Mutations of a nanobody against a bacterial DUF503 domain-containing protein

A tryptophan on a β-strand was the most distinctive residue of the site on the target, a bacterial DUF503 domain-containing protein. The site also took in neighboring strands, loops and part of a helix.

Target sequence: MVVGSGLIELWIVESRSLKEKRGVLKRILQRTRNAFNVSIAEIGENDSWKRAKVGFCVVGNDTRYINGKVDHILSFIEDLQLAEILDSRIEIVSLSDAMPHVDDSAGKYGLE

Starting nanobody sequence: EVQLVESGGGLVQPGRSLTLSCAASGFTVENTLLGWYRQAPGKQRELVAAIKGEYGLYADSVKGRFTISRDNAKNSIYLQMNSLRPEDTALYYCAALETGAFHFTYWGQGTQVTVSS

Computed backbone of the complex, before any changes:
């Protein structure tokens, strides 16, 4: 099992209020959810009128496929032209195909 | 060829000011997203300030002390750093984002800023 995750920092350049920022961000999240099988949400501090952090993740069988999916999601968000991506942090992790019993490894799990 | 050349770093005492410059060639700065980033030893690189058109953005840690500006005639951006603190010590990078790349595509070499007594 492969998990691809991303943390994106966005600048809604022309936002003039918290309400306007929230509207733009809601549109970004909804359009991305509609276009991809992705879990996506606003992350962290929300008191800036111009900045937002967005986290997303996808799951699949193949690292190459998940890399391509992550890149496609990032390109889609950029192509909306609703915000500028100031930074992105991507992590792709393989999890064991064997599912160990989690009860005897409290606070532990297989990650790569 | 695209190039970004930073200058103006140095050693300064706390409370003093510095101005960093970033001269761009191979593209015009007027309509480009540009930014200043910094990285201190043992820390992750962080955004300090960004500029696009008439709009500027600042990290909370520098807001009110630092100012980003653009000079279209010199094809350059600047970072005015006032009231410098030891925690501002870092290597400062100028960066430019190419449309469609969703990450900063062009980076300067960096200029060191050291704030200590």
């Amino acid at each position: 099992m492969v998990v691809g995750s991303g943390l994106i920092e966005l600048w809604i350049v022309e936002s003039r209020s918290l309400k306007e920022k929230r509207g733009v961000l809601k549109r970004i999240l909804q359009r991305t959810r509609n276009a991809f099988n992705v879990s996506i949400a606003e992350i962290g501090e929300n008191d800036s009128w111009k900045r937002a952090k967005v986290g997303f993740c996808v799951v699949g069988n193949d690292t190459r496929y998940i890399n391509g999916k992550v890149d496609h999601i990032l390109s889609f968000i950029e192509d909306l032209q609703l915000a500028e991506i100031l930074d992105s942090r991507i992590e792709i992790v393989s999890l064991s195909d064997a599912m160990p019993h989690v009860d005897d490894s409290a606070g532990k799990y297989g990650l790569e | 060829e695209v190039q970004l050349v930073e200058s103006g770093g140095g050693l300064v005492q706390p409370g003093r000011s510095l101005t960093l410059s970033c001269a761009a060639s191979g593209f015009t700065v007027e309509n480009t997203l540009l930014g200043w980033y910094r990285q201190a030893p043992g820390k992750q690189r962080e955004l300090v300030a960004a500029i696009k058109g008439e709009y500027g953005l600042y990290a909370d840690s520098v807001k009110g002390r630092f100012t980003i500006s653009r000079d279209n005639a010199k094809n350059s951006i600047y970072l005015q750093m006032n009231s410098l603190r030891p925690e501002d010590t870092a290597l400062y990078y100028c960066a430019a984002l190419e449309t469609g790349a969703f990450h900063f595509t062009y980076w300067g070499q960096g200029t060191q800023v050291t704030v200590s007594s």

All structures and changes in binding described here were predicted computationally, and none was measured experimentally. Residues were numbered sequentially along each chain, without an antibody numbering scheme.

In the starting model, the target's Trp11 was surrounded by the binder's Leu33 from CDR1 and Ala50, Lys52, Tyr55 and Leu57 from CDR2. Lys52 also formed a salt bridge with target Glu84. In CDR3, Phe102 lay against the target helix at Leu74, Ser75 and Glu78, and Phe104 rested on target Leu86. Each round was compared with the template, meaning the best design up to that point.

Round 1. The CDR3 mutations E98L and A101S were together predicted to be harmless but of no benefit. Neither glutamate nor leucine at position 98 made a lasting contact, and serine at 101 only grazed target Glu78, as alanine had. The binder's Leu97 settled against target Leu86 without evident advantage, and the template was kept.

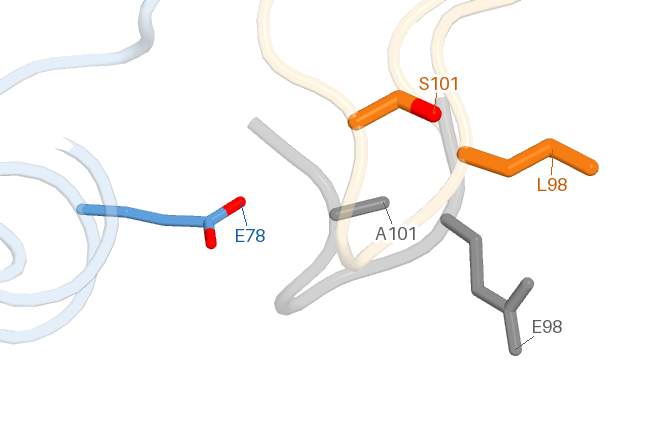
E98L and A101S are shown with target Glu78, with old side chains in gray, new ones in orange and target residues in blue. Here and below, any dashes link polar atoms that lie close in one sampled model; the text counts only contacts that most of the models share.

Round 2. With L97K in CDR3, the nanobody was predicted to bind much more tightly. Leucine had only brushed the target's Glu84 and Ile85, whereas lysine formed salt bridges with target Glu78 and Glu84 and a hydrogen bond to the Ile85 backbone. A long, positively charged side chain probably suited this acidic patch far better than a hydrocarbon could. This variant became the template.

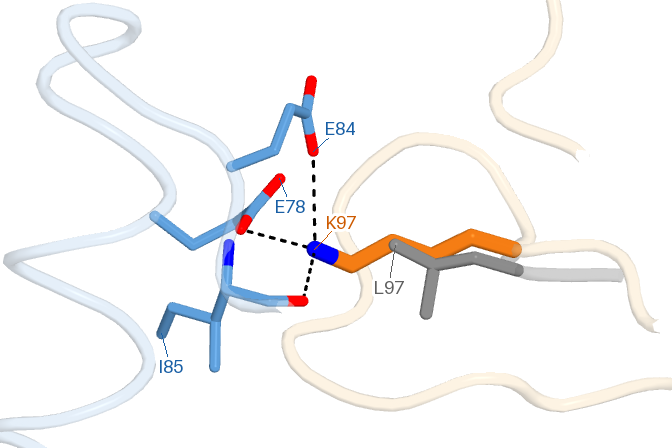
L97K is shown with target Glu78, Glu84 and Ile85.

Round 3. Combining L33R in CDR1 with F102W in CDR3 was predicted to be very harmful. In the template, Leu33 lay against target Trp11 and Glu84, and Phe102 against the helix. The variant could not be placed reliably on the target, so its contacts were unknown. A charge beside Trp11 or a larger ring at the helix may have fitted poorly, but the two effects could not be separated.

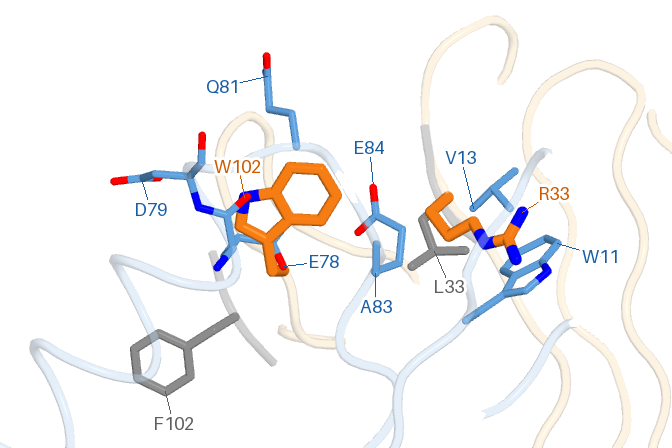
L33R and F102W are overlaid on the template's pose, with target residues including Trp11, Glu78 and Glu84.

Round 4. The CDR3 variant F104K was predicted to bind more weakly. Phenylalanine had covered target Leu86, while lysine found no stable partner, as might be expected of a charged group facing a hydrophobic side chain. Elsewhere, the binder's Gly56 and Leu57 lost contact with target Lys50, and Lys97 lost its salt bridge to target Glu84. The ring may therefore have helped to seat the wider interface.

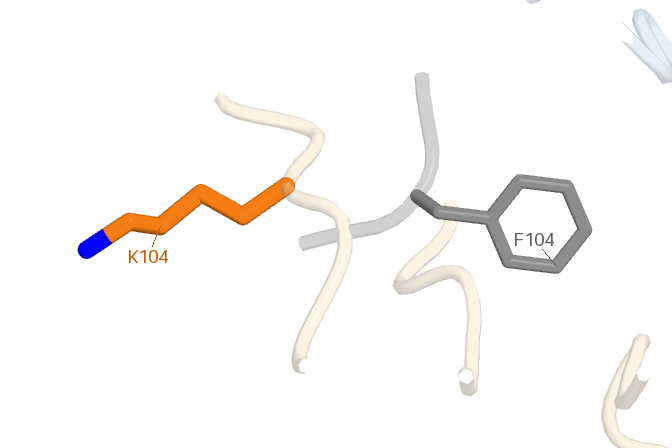
F104K is shown with the template overlaid on the variant's pose and no target residue near enough to draw.

Round 5. Two CDR2 mutations, A50Y and Y55L, gave much weaker predicted binding. Tyr50 kept alanine's contact with target Trp11 and also reached Leu86, but Leu55 touched only target Val13, where tyrosine had spanned Trp11, Val13 and Glu14. The binder's Phe102 gained contacts with target Ile85 and Ser88. Meanwhile its Leu33 left target Glu84, and its framework residues Tyr37 and Gln44 lost hydrogen bonds to the target's Leu86 backbone and Arg89, respectively. Added bulk at 50, reduced coverage at 55, or both could have been responsible.

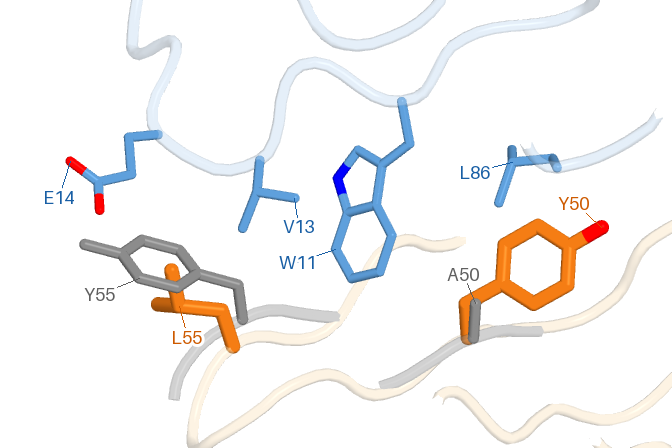
A50Y and Y55L are shown with target Trp11, Val13, Glu14 and Leu86.

Round 6. On its own, A101S was predicted to be neutral. Either side chain at this CDR3 position merely skimmed target Glu78, so the added hydroxyl apparently had little to engage. The template stayed as it was.

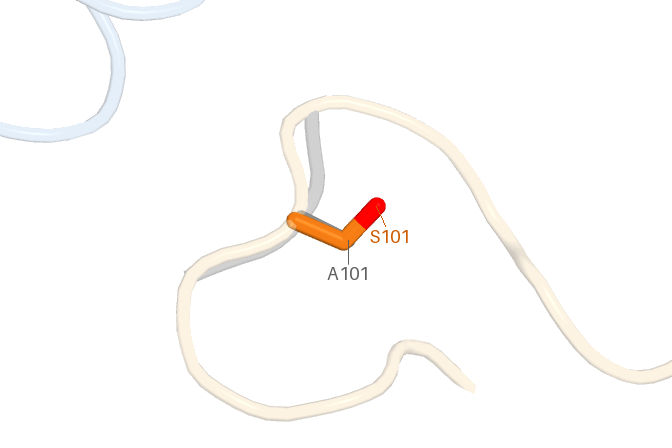
A101S is shown with no target residue near enough to draw.

Round 7. G56T in CDR2 and T99R in CDR3 were jointly predicted to be helpful. Position 56 kept its backbone hydrogen bond to target Lys50, and position 99 had no persistent contact before or after. The changes lay elsewhere: the binder's Phe102 gained packing against target Ile85 and hydrogen bonds from its backbone to target Ser88, including a link between the main chains. Hydrogen bonds from binder Tyr37, Gln44 and Lys97 were lost. A stiffer CDR2 or extra positive charge near an acidic surface might have helped, but neither mutation was tested alone. Both were carried forward.

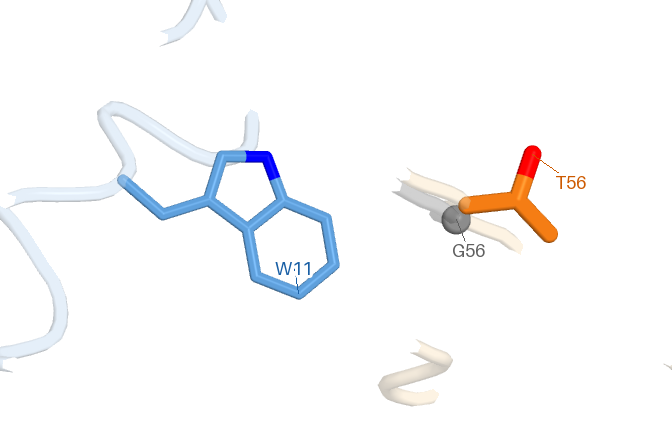
G56T is shown with target Trp11.

Round 8. The CDR1 mutation L33I was predicted to tighten binding. Leucine had touched target Trp11 and Glu84, whereas isoleucine touched only Glu84. Nearby, binder Lys52 gained contact with target Val13, and binder Tyr55 lost contact with Trp11. Branching closer to the backbone may have let these neighbors repack, although the contacts did not clearly explain the gain. Ile33 entered the template.

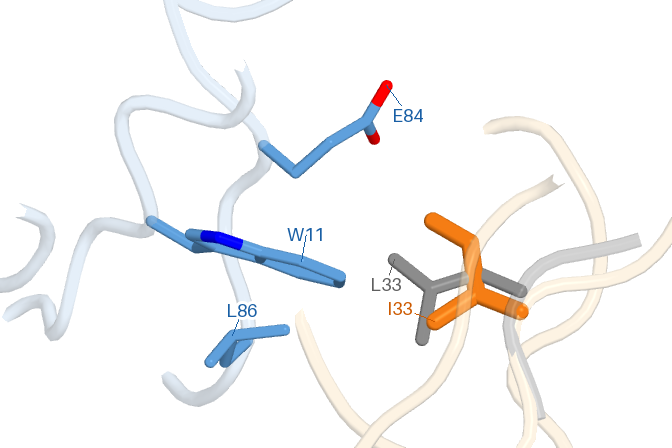
L33I is shown with target Trp11, Glu84 and Leu86.

Round 9. F102M in CDR3 was predicted to be harmful. Methionine preserved the packing against target Leu74, Ser75, Glu78 and Ile85, as well as the backbone hydrogen bonds to Ser88. With the partners unchanged, one possible explanation was that a flat, rigid ring filled this surface better than a flexible chain.

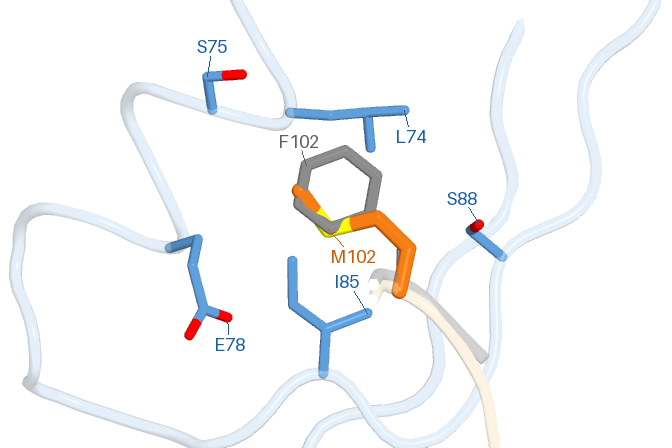
F102M is shown with target Leu74, Ser75, Glu78, Ile85 and Ser88.

Round 10. The nanobody carrying K97V in CDR3 was predicted to bind much more weakly. The salt bridge from Lys97 to target Glu84 disappeared, and valine scarcely reached target Ile85. Binder Tyr55 regained target Trp11 and formed a hydrogen bond to Glu14, while binder Lys52 lost target Val13. Together with round 2, this suggested that the position needed charge and reach, which neither aliphatic residue supplied.

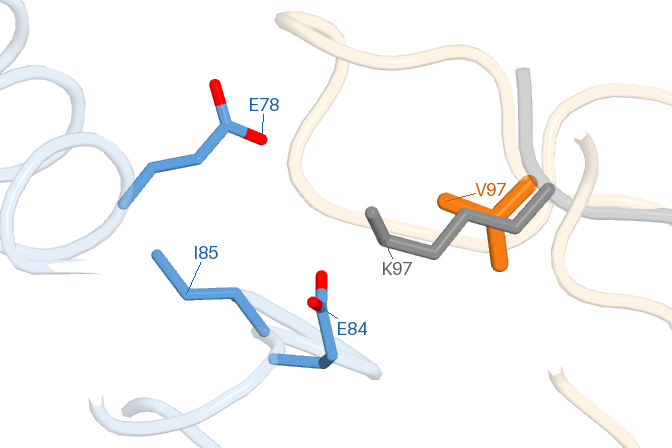
K97V is shown with target Glu78, Glu84 and Ile85.

Round 11. Weaker binding was predicted for F102Y. Tyrosine stayed on the helix and added a hydrogen bond to target Asp71, but it gave up the packing against target Ile85 and the backbone bonds to Ser88. Renewed contacts from binder Tyr37, Gln44 and Tyr55 did not make up the difference. Accommodating the hydroxyl may have drawn CDR3 away from the target strand.

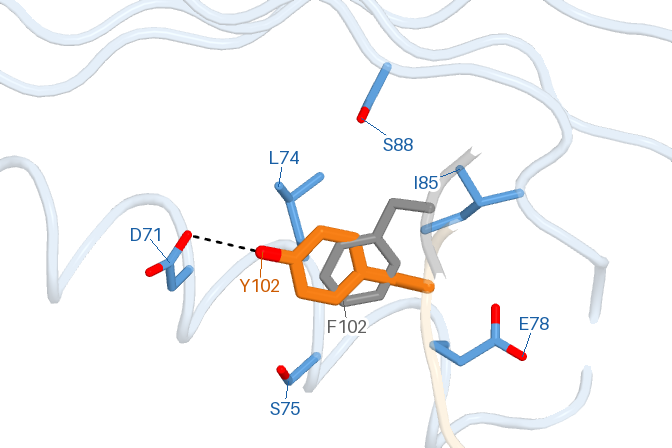
F102Y is shown with target Asp71, Leu74, Ser75, Glu78, Ile85 and Ser88.

Round 12. K52W in CDR2 lowered the predicted affinity. Tryptophan lay against target Trp11 and Val13 as lysine had, but both the packing and the salt bridge with Glu84 were gone. Binder Tyr55 gained contact with Trp11, and binder Lys97 with target Glu84 and the Ile85 backbone. Lysine at 52 probably served two purposes, offering its hydrocarbon stem to nonpolar residues and its charged tip to the acid, and tryptophan could serve only the first.

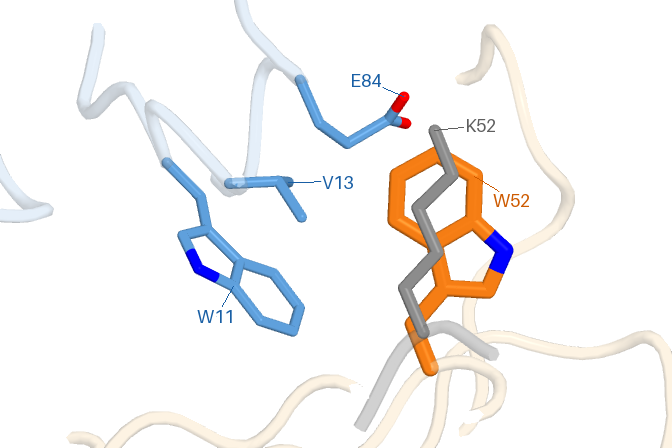
K52W is shown with target Trp11, Val13 and Glu84.

Round 13. With L57M in CDR2, the design was predicted to bind more weakly. Methionine met the same target residues as leucine, namely Trp11, Lys50 and Arg51, so the contacts did not account for the loss. Leucine's branched, less flexible shape may have fitted them more closely.

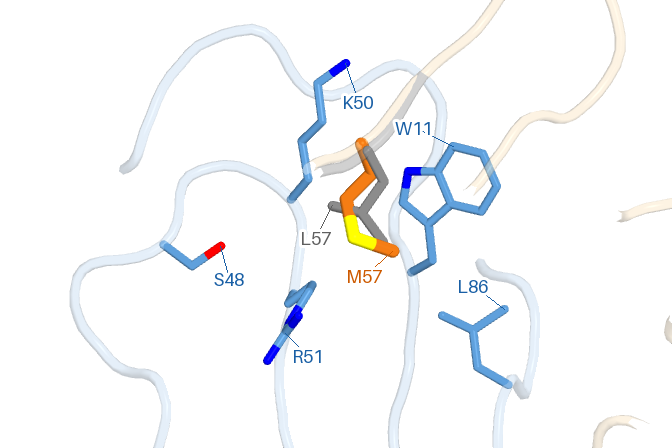
L57M is shown with target residues including Trp11, Lys50 and Arg51.

Round 14. The CDR2 mutation I51K was predicted to be harmful. Both side chains made only marginal contact with target Trp11. However, binder Phe102 lost its hold on target Ile85 and Ser88, while binder Tyr37 bonded to the target's Leu86 backbone and binder Arg45 paired with target Asp87. This isoleucine usually packs into a nanobody's own fold, so a charge there may have shifted the interface indirectly.

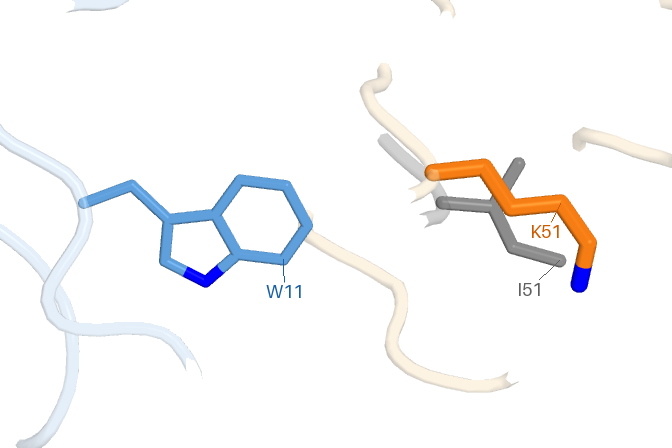
I51K is shown with target Trp11.

Round 15. L57F in CDR2 combined with F102M in CDR3 was predicted to weaken binding greatly. Phe57 retained target Trp11 and Arg51 but not Lys50, which also lost its hydrogen bond to the backbone of binder Thr56. Met102 kept only target Leu74 and Ser75, although binder Tyr37 regained its bond to target Leu86. Because F102M alone had cost less in round 9, the larger ring at 57 probably added to the damage, at least in this pairing.

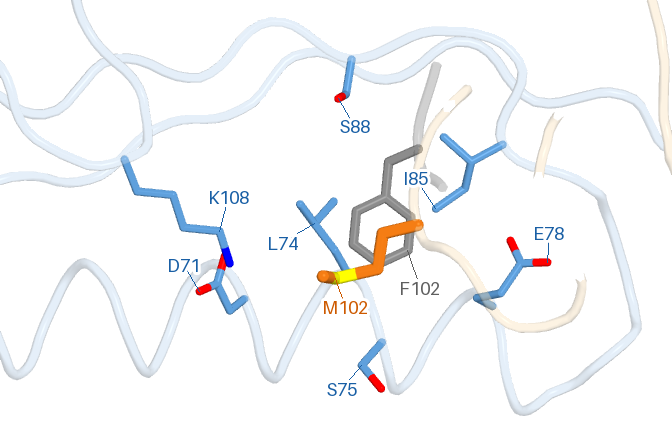
F102M is shown with target residues including Leu74, Ser75, Glu78, Ile85 and Ser88.

Round 16. The L57V variant was predicted to bind more weakly than the template. Valine still touched target Trp11, Lys50 and Arg51, and binder Tyr55 regained Trp11, so no missing contact explained the result. The shorter side chain may have packed less snugly, consistent with a preference for leucine's particular size and shape.

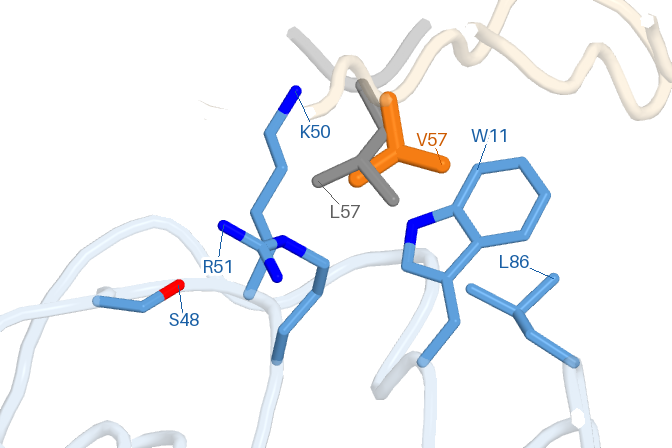
L57V is shown with target residues including Trp11, Lys50 and Arg51.

Round 17. F102D was predicted to be very harmful. Aspartate touched only target Ile85, having lost the helix residues Leu74, Ser75 and Glu78 and the backbone bonds to Ser88. A short acidic side chain probably left the nonpolar surface uncovered and was also repelled by Glu78.

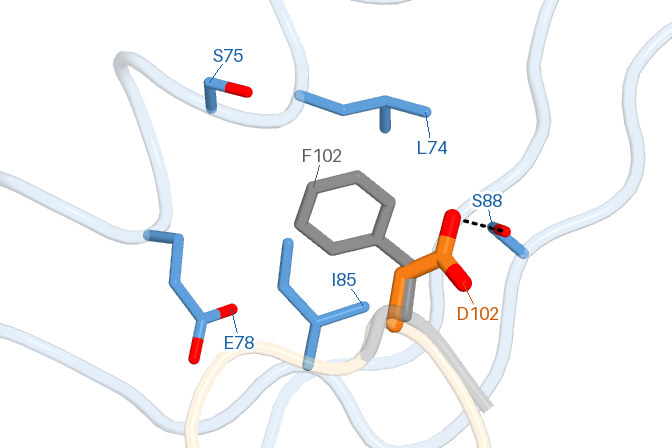
F102D is shown with target Leu74, Ser75, Glu78, Ile85 and Ser88.

Round 18. T56S in CDR2 left predicted binding essentially unchanged. The hydrogen bond to target Lys50 came from the binder's backbone and survived, suggesting that threonine's methyl group mattered little. The template was retained.

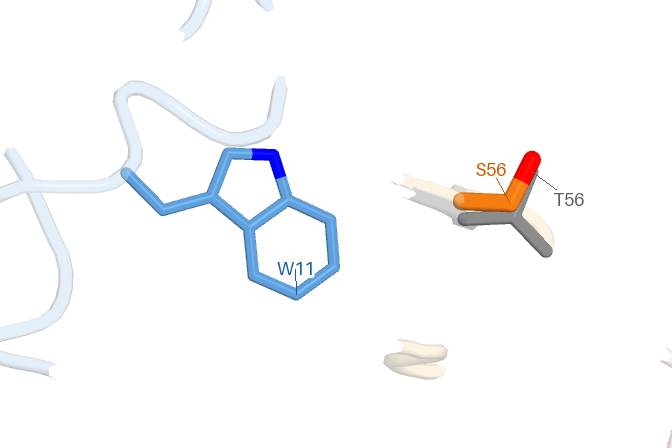
T56S is shown with target Trp11.

The best design overall was the template from round 8, which carried L33I, G56T, L97K and T99R. Its interface was modelled with confidence, and it was predicted to bind much more tightly than the starting nanobody.

Final nanobody sequence: EVQLVESGGGLVQPGRSLTLSCAASGFTVENTILGWYRQAPGKQRELVAAIKGEYTLYADSVKGRFTISRDNAKNSIYLQMNSLRPEDTALYYCAAKERGAFHFTYWGQGTQVTVSS

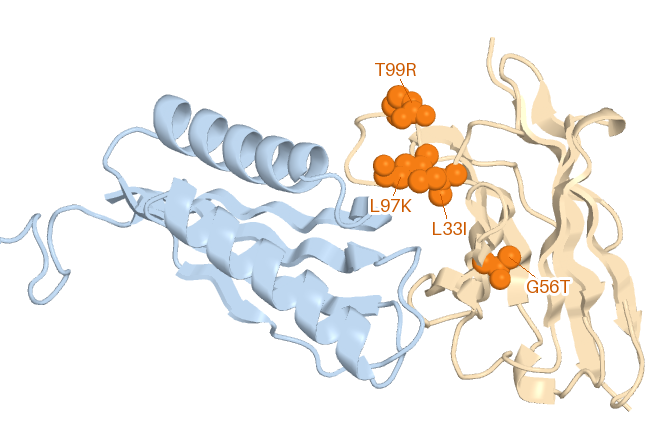
The whole final complex is shown with the target in pale blue, the binder in pale orange and the side chains that differ from the start as orange spheres.

Against this target, the predictions favored positive charge directed at Glu84, supplied by lysines at binder positions 97 and 52. Around target Trp11, they favored leucine at binder position 57 over methionine or valine, isoleucine over leucine at 33, and retention of Ala50 and Tyr55, which were varied only as a pair. In CDR3, they favored phenylalanine both at 102, spanning the target helix and Ile85 with its backbone bonded to Ser88, and at 104, over target Leu86. Binder position 56 accepted threonine or serine, and positions 98 and 101 tolerated the mutations tried. The changes to avoid, by these predictions, were hydrophobic replacements for either lysine, charged residues at 51, 102 or 104, and even conservative substitutes for Leu57 and Phe102.